Engineer: An isoleucine on a helix of RelE, a bacterial addiction module toxin, lies amid the site this nanobody faces.

The target sequence is: MYKIELSNLAGKELEKIYRSDPKLYSRFITVIESLKIAPLQGKCLKGKLKGDYSFLVGDYRIIYTIHKYRLLVYIIDLGHRGEIYRQRS

The starting nanobody is: QVQLQESGGGLVQPGGSLRLSCAASGFTFSGANMYWVRQAPEKGLEWVSTIFNEEGNTYYKDSVKGRFTVSRDNAKNTLYLQMNSLKPEDAAQYYCARPRSILSNELYRGQGTQVTVSS

Co-folded model of the target and the binder:
Amino acid sequence: MYKIELSNLAGKELEKIYRSDPKLYSRFITVIESLKIAPLQGKCLKGKLKGDYSFLVGDYRIIYTIHKYRLLVYIIDLGHRGEIYRQRS
Amino acid sequence: QVQLQESGGGLVQPGGSLRLSCAASGFTFSGANMYWVRQAPEKGLEWVSTIFNEEGNTYYKDSVKGRFTVSRDNAKNTLYLQMNSLKPEDAAQYYCARPRSILSNELYRGQGTQVTVSS
């Protein structure tokens, strides 16, 4: 199974979610747990984010990268799906 | 006590089909995301498919997409994997699985069921 690490940005976003919406936090935790087994289930991103992956969590998404040799999933960001990672923005 | 038991494996020719079943007990099956993984001889575990408990969303390894279908019957506490158009590369011991927790590297899985694809 893969280990999970969060960027400082992703960690801060997750803390905000924990405080404001515990149910959404639980959904994020469940998805992050699934990435330990199945990191390739996410959508492989293209363009400037080529090589990164995205996975939807309700109205949000998780952006992450996979370091195969380290068996590591690195969570880069958590954000509202209508923002930066829409294909045109 | 979490228990998972796989069945339905066997020997098939290339292009054949098999349906795997996984009987689950000892936890609230309907509340768990479930996974199929496989292991070929002298290889590590390889993820095959995911089915989420919420909304029933399904995900597949690219090489099996369009050929394999994961499903679940929460009333029977059973997970399924329909495997069509089997290839020699699909030969492996198949396990249904779930993680113990996000903090643990432990994986609950059964004893597995063998799928053999002969040319």
């Amino acid at each position: 199974m893969y280990k999970i690490e969060l960027s400082n940005l992703a960690g801060k976003e997750l803390e905000k979610i924990y405080r404001s919406d515990p149910k959404l936090y639980s959904r994020f935790i469940t998805v992050i747990e699934s990435l330990k087994i199945a990191p390739l289930q996410g959508k492989c991103l293209k363009g400037k984010l080529k090589g990164d992956y995205s996975f939807l969590v309700g109205d949000y998404r998780i952006i992450y990268t996979i370091h195969k040799y380290r068996l590591l999933v690195y969570i880069i960001d958590l954000g509202h799906r209508g923002e930066i990672y829409r294909q045109r923005s | 006590q979490v228990q998972l038991q796989e069945s339905g494996g066997g020997l098939v020719q290339p292009g054949g089909s098999l349906r795997l079943s996984c009987a689950a007990s000892g936890f609230t099956f309907s509340g768990a995301n479930m996974y199929w993984v496989r292991q070929a001889p002298e290889k590590g575990l390889e993820w095959v498919s995911t089915i989420f408990n919420e909304e029933g969303n399904t995900y597949y390894k690219d090489s099996v997409k369009g050929r394999f279908t994961v499903s679940r019957d929460n009333a029977k506490n059973t997970l399924y994997l329909q495997m069509n158009s089997l290839k020699p590369e699909d030969a492996a011991q198949y396990y249904c699985a779930r993680p113990r927790s996000i903090l643990s590297n432990e994986l609950y899985r059964g004893q597995g069921t063998q799928v053999t694809v002969s040319s």

Analyst: That is RelE's Ile37, numbering each chain sequentially rather than by antibody convention. Every structure and binding outcome here is computed, not measured.

Engineer: The binder's Tyr35, in CDR1, rests against RelE's Ser34 and Ile37. Will leucine in place of Tyr35 let it engage more strongly?

Analyst: No, far less strongly, by prediction. No reliable pose emerges. Leucine may lack the reach of the ring and its hydroxyl.

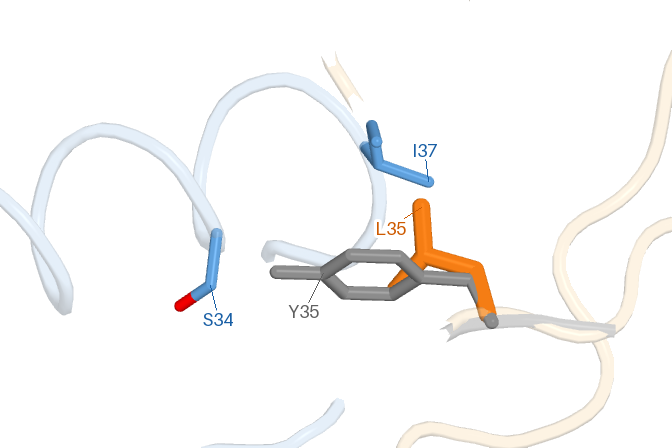
Leucine in place of Tyr35, overlaid on the earlier pose, with the old side chain gray, the new orange, and RelE's Ser34 and Ile37 blue. Each close-up shows one of several predicted models, with close polar atoms joined by dashes; the text follows the consensus of the predictions, so the two can differ.

Engineer: Take arginine in place of Asn57, which has no steady contact, and leucine in place of Ile102, which touches RelE's Ile29, Ile32 and Glu33. The consequence?

Analyst: Improvement, as predicted, making this the current lead. Arg57, in CDR2, meets RelE's Phe55 and hydrogen-bonds to its Leu56 backbone, despite the like charge of its Arg27 nearby. Leu102, in CDR3, keeps the old contacts. Arginine's reach may help, but neither mutation is isolated.

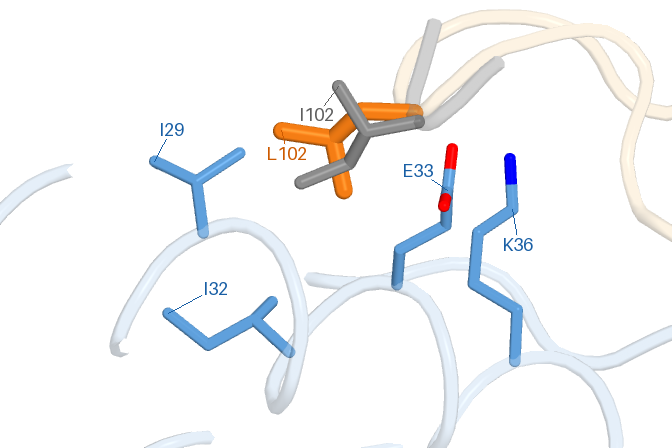
Leucine in place of Ile102, beside RelE's Ile29, Ile32, Glu33 and Lys36.

Engineer: Now leucine in place of Tyr35, against the helix, comes with aspartate in place of Leu103, which grazes RelE's Lys36. Which way does binding move?

Analyst: Sharply downward in the prediction, with no dependable pose. Losing the tyrosine could suffice, as before, so aspartate's effect is unknown.

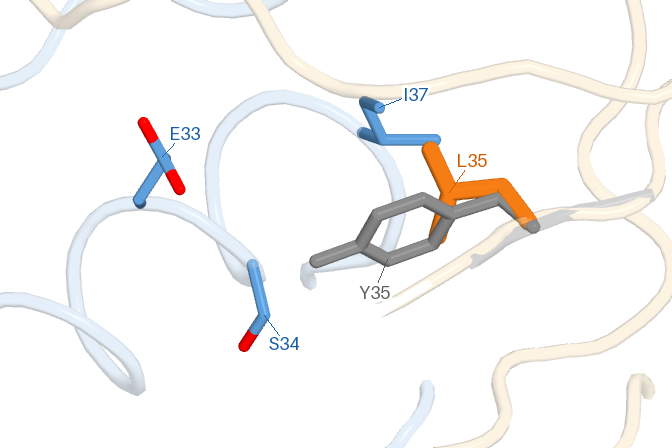
Leucine in place of Tyr35, overlaid on the earlier pose near RelE's Glu33, Ser34 and Ile37.

Engineer: The binder's Phe52 lies against RelE's Val31 and Phe55, and its Leu102 against the helix. What happens with asparagine in place of Phe52 and proline in place of Leu102?

Analyst: Predicted binding deteriorates greatly, and the binder cannot be placed with confidence. Both mutations remove hydrophobic surface, and proline also constrains the backbone, so either could contribute.

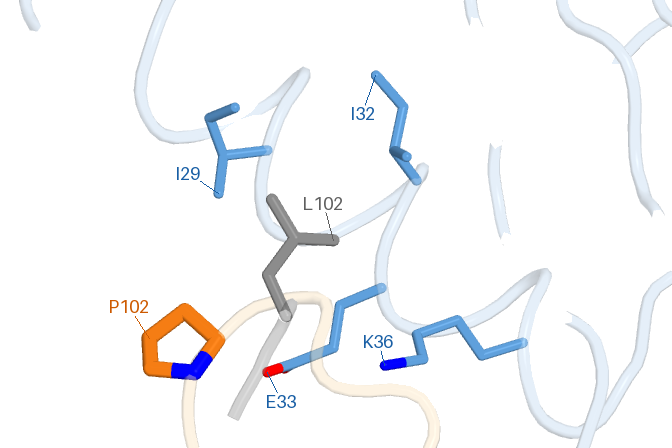
Proline in place of Leu102, overlaid on the earlier pose near RelE's Ile29, Ile32, Glu33 and Lys36.

Engineer: CDR2's Glu54 just brushes RelE's Arg27, while CDR3's Pro99 touches RelE's Glu33 and Ile37. Do tryptophan in place of Glu54 and phenylalanine in place of Pro99 make a weaker binder?

Analyst: No, a stronger one by prediction, and it becomes the current lead. Trp54 covers RelE's Arg27, Val31 and Val57 and hydrogen-bonds to its Thr30. Phe99 adds RelE's Met1 and Lys36 to proline's partners. Both rings plausibly fill unused space, outweighing some contacts lost by the binder's Trp47 and Leu102.

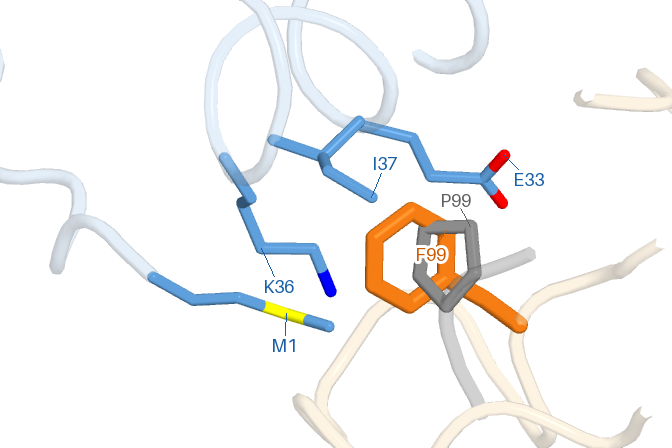
Phenylalanine in place of Pro99, among RelE's Met1, Glu33, Lys36 and Ile37.

Engineer: The binder's Asn33 hydrogen-bonds to RelE's Thr30 backbone, and its Glu55 forms a salt bridge with RelE's Arg27. Will isoleucine in place of Asn33 and aspartate in place of Glu55 strengthen engagement?

Analyst: No, it is predicted to be far weaker. Ile33 still touches Thr30, but its side chain cannot hydrogen-bond, and the shorter Asp55 loses Arg27. The binder's Phe52 and Trp54 also lose contacts with Thr30, suggesting a wider loosening.

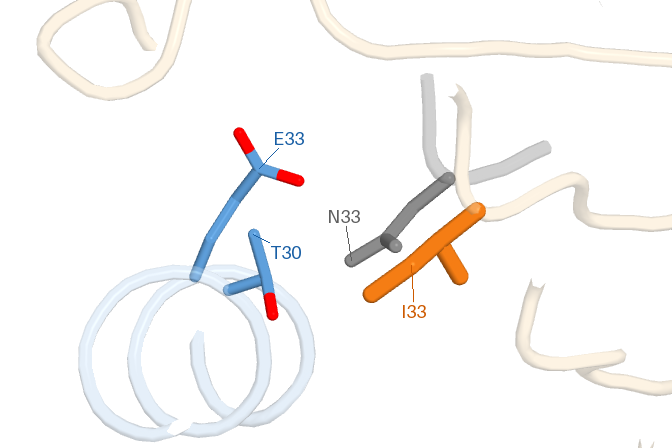
Isoleucine in place of Asn33, near RelE's Thr30 and Glu33.

Engineer: CDR1's Ala32 has no steady contact with RelE. What is the verdict on tyrosine in place of Ala32?

Analyst: Improvement, as computed, so this is now the current lead. Tyr32 makes no steady contact either, and the binder's Trp47 and Thr50 let go of RelE's Gln41. The contacts don't explain the gain.

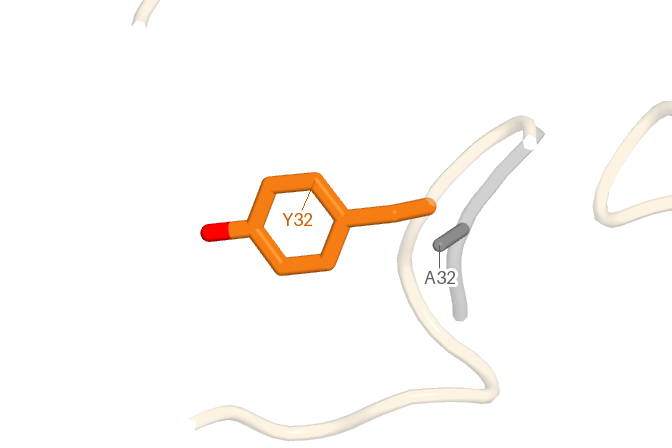
Tyrosine in place of Ala32, with no target residue close enough to draw.

Engineer: The binder's Tyr35 now also hydrogen-bonds to RelE's Glu33, and its Trp54 engages RelE's Arg27, Thr30 and Val57. Where do histidine in place of Tyr35 and lysine in place of Trp54 move binding?

Analyst: Downward, in the model. His35 keeps only RelE's Ile37, and Lys54 finds no steady partner. Histidine may be too short, and lysine may be repelled by Arg27, but their shares can't be separated.

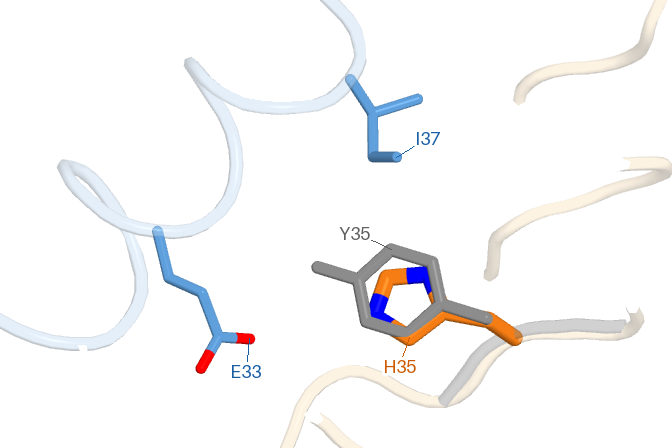
Histidine in place of Tyr35 near RelE's Glu33 and Ile37, with the old binder overlaid on the new pose.

Engineer: What happens with glycine in place of Phe99, whose ring sits among RelE's Met1, Glu33, Lys36 and Ile37?

Analyst: Binding is expected to deteriorate. Glycine only skims Glu33 and Ile37, and the binder's Asn105 loses its hydrogen bond to RelE's Tyr2 backbone. Contacts with RelE's Gln41 return, but apparently cannot make up for the missing ring.

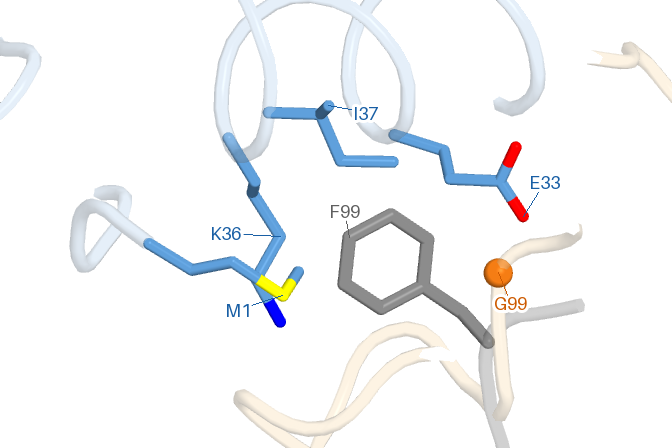
Glycine in place of Phe99, with RelE's Met1, Glu33, Lys36 and Ile37.

Engineer: Consider glutamine in place of Tyr35, the partner of RelE's Glu33, Ser34 and Ile37, with isoleucine in place of Leu103, at the edge of RelE's Lys36. Is that a weaker binder?

Analyst: Yes, far weaker by prediction, and the pose shifts. Gln35 scarcely reaches Ile37, while Ile103 only brushes RelE's Lys3, Ile4 and Lys36. A polar group without the ring seems a poor substitute for tyrosine, though both mutations may contribute.

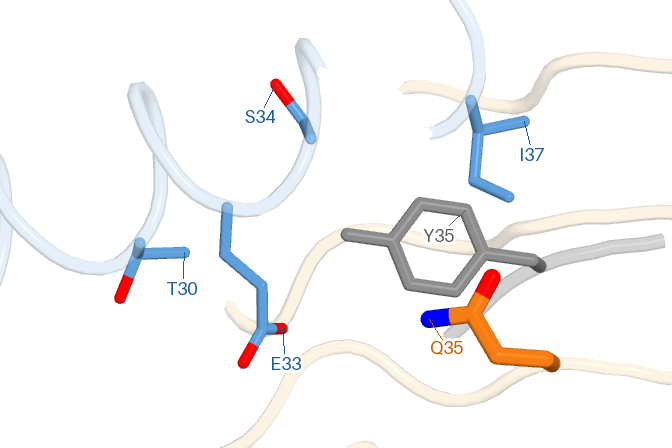
Glutamine in place of Tyr35, with RelE's Thr30, Glu33, Ser34 and Ile37.

Engineer: The binder's Trp54 spans RelE's Arg27 and Val57 and hydrogen-bonds to its Thr30. Will tyrosine in place of Trp54 engage more strongly?

Analyst: No, less strongly, as modelled. Tyrosine touches Arg27 and Thr30 but loses the hydrogen bond and Val57. Its single ring probably cannot serve both at once.

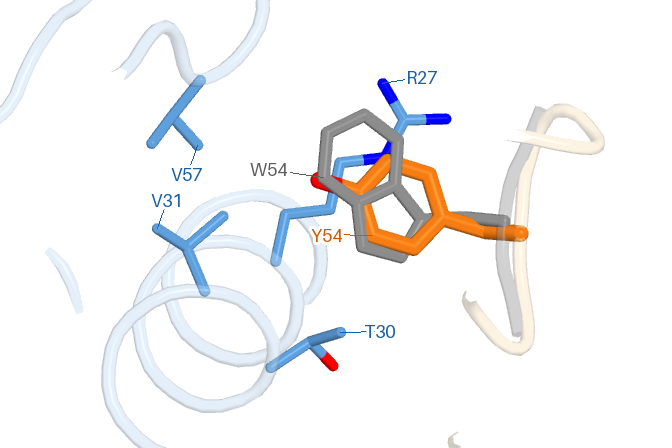
Tyrosine in place of Trp54, with RelE's Arg27, Thr30, Val31 and Val57.

Engineer: And isoleucine in place of Trp54, starting from those same contacts?

Analyst: Decline, by prediction. Isoleucine meets RelE's Ser26 and Arg27 but misses Val57, and the binder's Asn53 takes over bonding to Thr30. Hydrophobicity alone seems insufficient without tryptophan's broad face and ring NH.

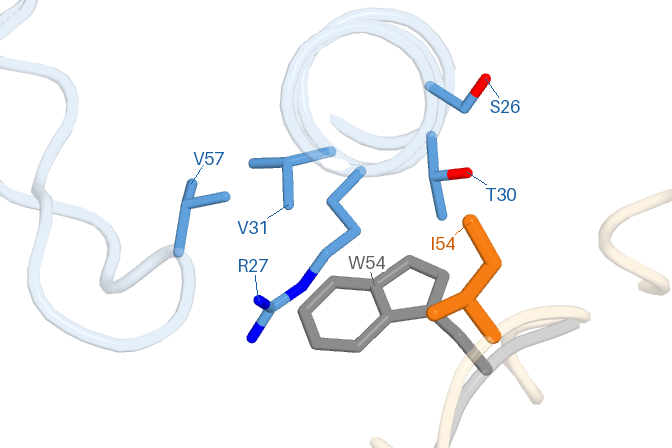
Isoleucine in place of Trp54, with RelE's Ser26, Arg27, Thr30, Val31 and Val57.

Engineer: In CDR3, Phe99 touches RelE's Met1, Glu33, Lys36 and Ile37, and Leu102 touches its Ile29, Ile32 and Glu33. Which way does binding go with leucine in place of Phe99 and proline in place of Leu102?

Analyst: Downward, as computed. Leu99 loses Lys36, and Pro102 keeps only Ile29 and a backbone hydrogen bond to Lys36. The smaller side chains probably cover the helix less fully.

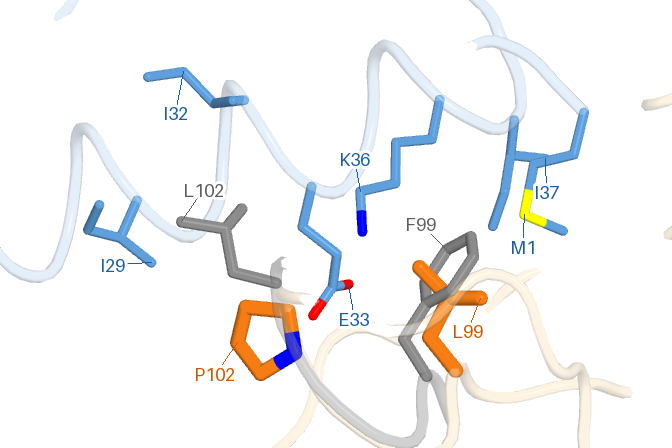
Leucine in place of Phe99 and proline in place of Leu102, with RelE's Met1, Ile29, Ile32, Glu33, Lys36 and Ile37.

Engineer: What happens when proline in place of Leu102, on that same patch, comes with aspartate in place of Glu55, the salt-bridge partner of RelE's Arg27?

Analyst: Predicted binding stays about level, and the current lead stands. The salt bridge goes, as does position 102's packing against RelE's Ile32 and Glu33, so these look dispensable. That points to the binder's positions 52, 33 and 99 in the earlier pairings, though only by inference.

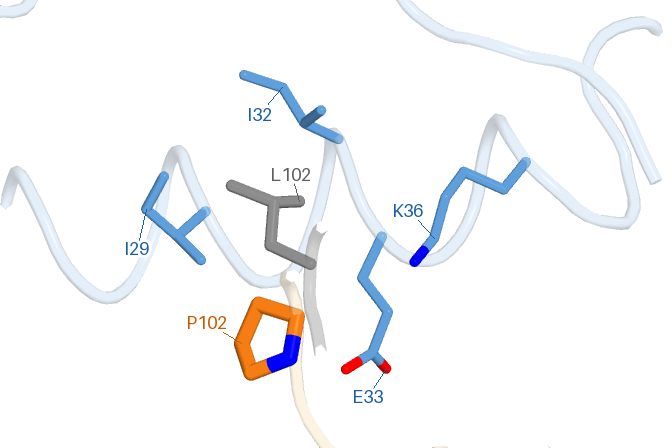
Proline in place of Leu102, with RelE's Ile29, Ile32, Glu33 and Lys36.

Engineer: The binder's Asn105 touches RelE's Met1 and hydrogen-bonds to its Tyr2 backbone. Does aspartate in place of Asn105, with glycine in place of Tyr35 against the helix, weaken binding?

Analyst: Yes, greatly, in the prediction, leaving no trustworthy pose. That fits the other variants lacking Tyr35, so the new negative charge can't be judged separately.

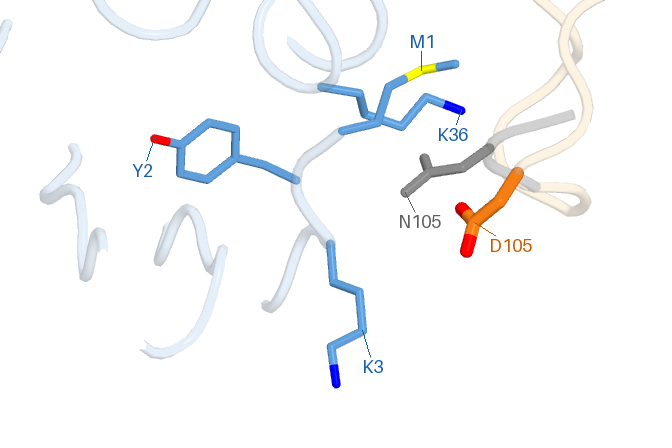
Aspartate in place of Asn105, overlaid on the earlier pose near RelE's Met1, Tyr2, Lys3 and Lys36.

Engineer: The binder's Phe99 and Leu102 both contact RelE's Glu33 and Lys36. Will leucine in place of Phe99 and phenylalanine in place of Leu102 engage more strongly?

Analyst: No, less strongly, as predicted. Phe102 merely keeps leucine's contacts, while Leu99 misses RelE's Lys36 and Ile37. A ring at 102 apparently cannot replace one at 99.

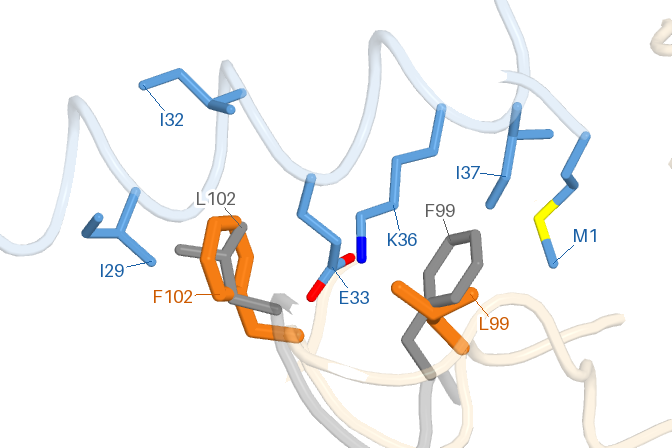
Phenylalanine in place of Leu102 and leucine in place of Phe99, with RelE's Met1, Ile29, Ile32, Glu33, Lys36 and Ile37.

Engineer: Which design comes out best?

Analyst: The one carrying Tyr32, Trp54, Arg57, Phe99 and Leu102. It is predicted to bind far better than the start, with a confidently modelled interface.

Its sequence is: QVQLQESGGGLVQPGGSLRLSCAASGFTFSGYNMYWVRQAPEKGLEWVSTIFNWEGRTYYKDSVKGRFTVSRDNAKNTLYLQMNSLKPEDAAQYYCARFRSLLSNELYRGQGTQVTVSS

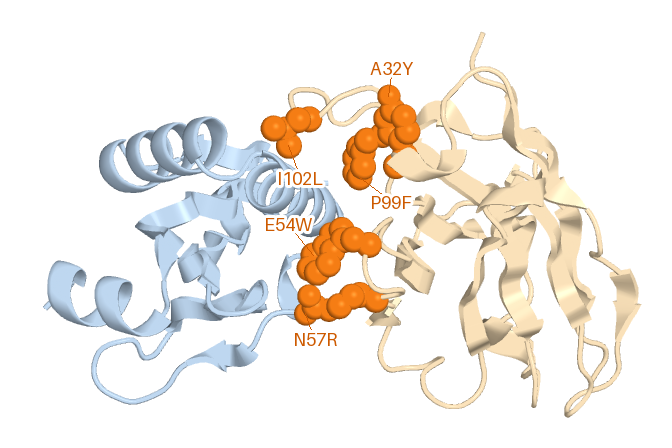
The final complex, with RelE pale blue, the binder pale orange, and side chains that differ from the start as orange spheres.

Engineer: What does RelE want from a binder?

Analyst: The predictions favor aromatic side chains along its helix: tyrosine at 35 against RelE's Glu33, Ser34 and Ile37, tryptophan at 54 across its Arg27, Thr30 and Val57, and phenylalanine at 99 between its Met1 and Lys36. Paired mutations suggest, less firmly, keeping the binder's hydrophobic Phe52 and hydrogen-bonding Asn33 and Arg57. Its Tyr32 helps for unclear reasons, while positions 55 and 102 seem more tolerant. Above all, the predictions argue against smaller side chains at 35, 54 and 99, whether polar or hydrophobic.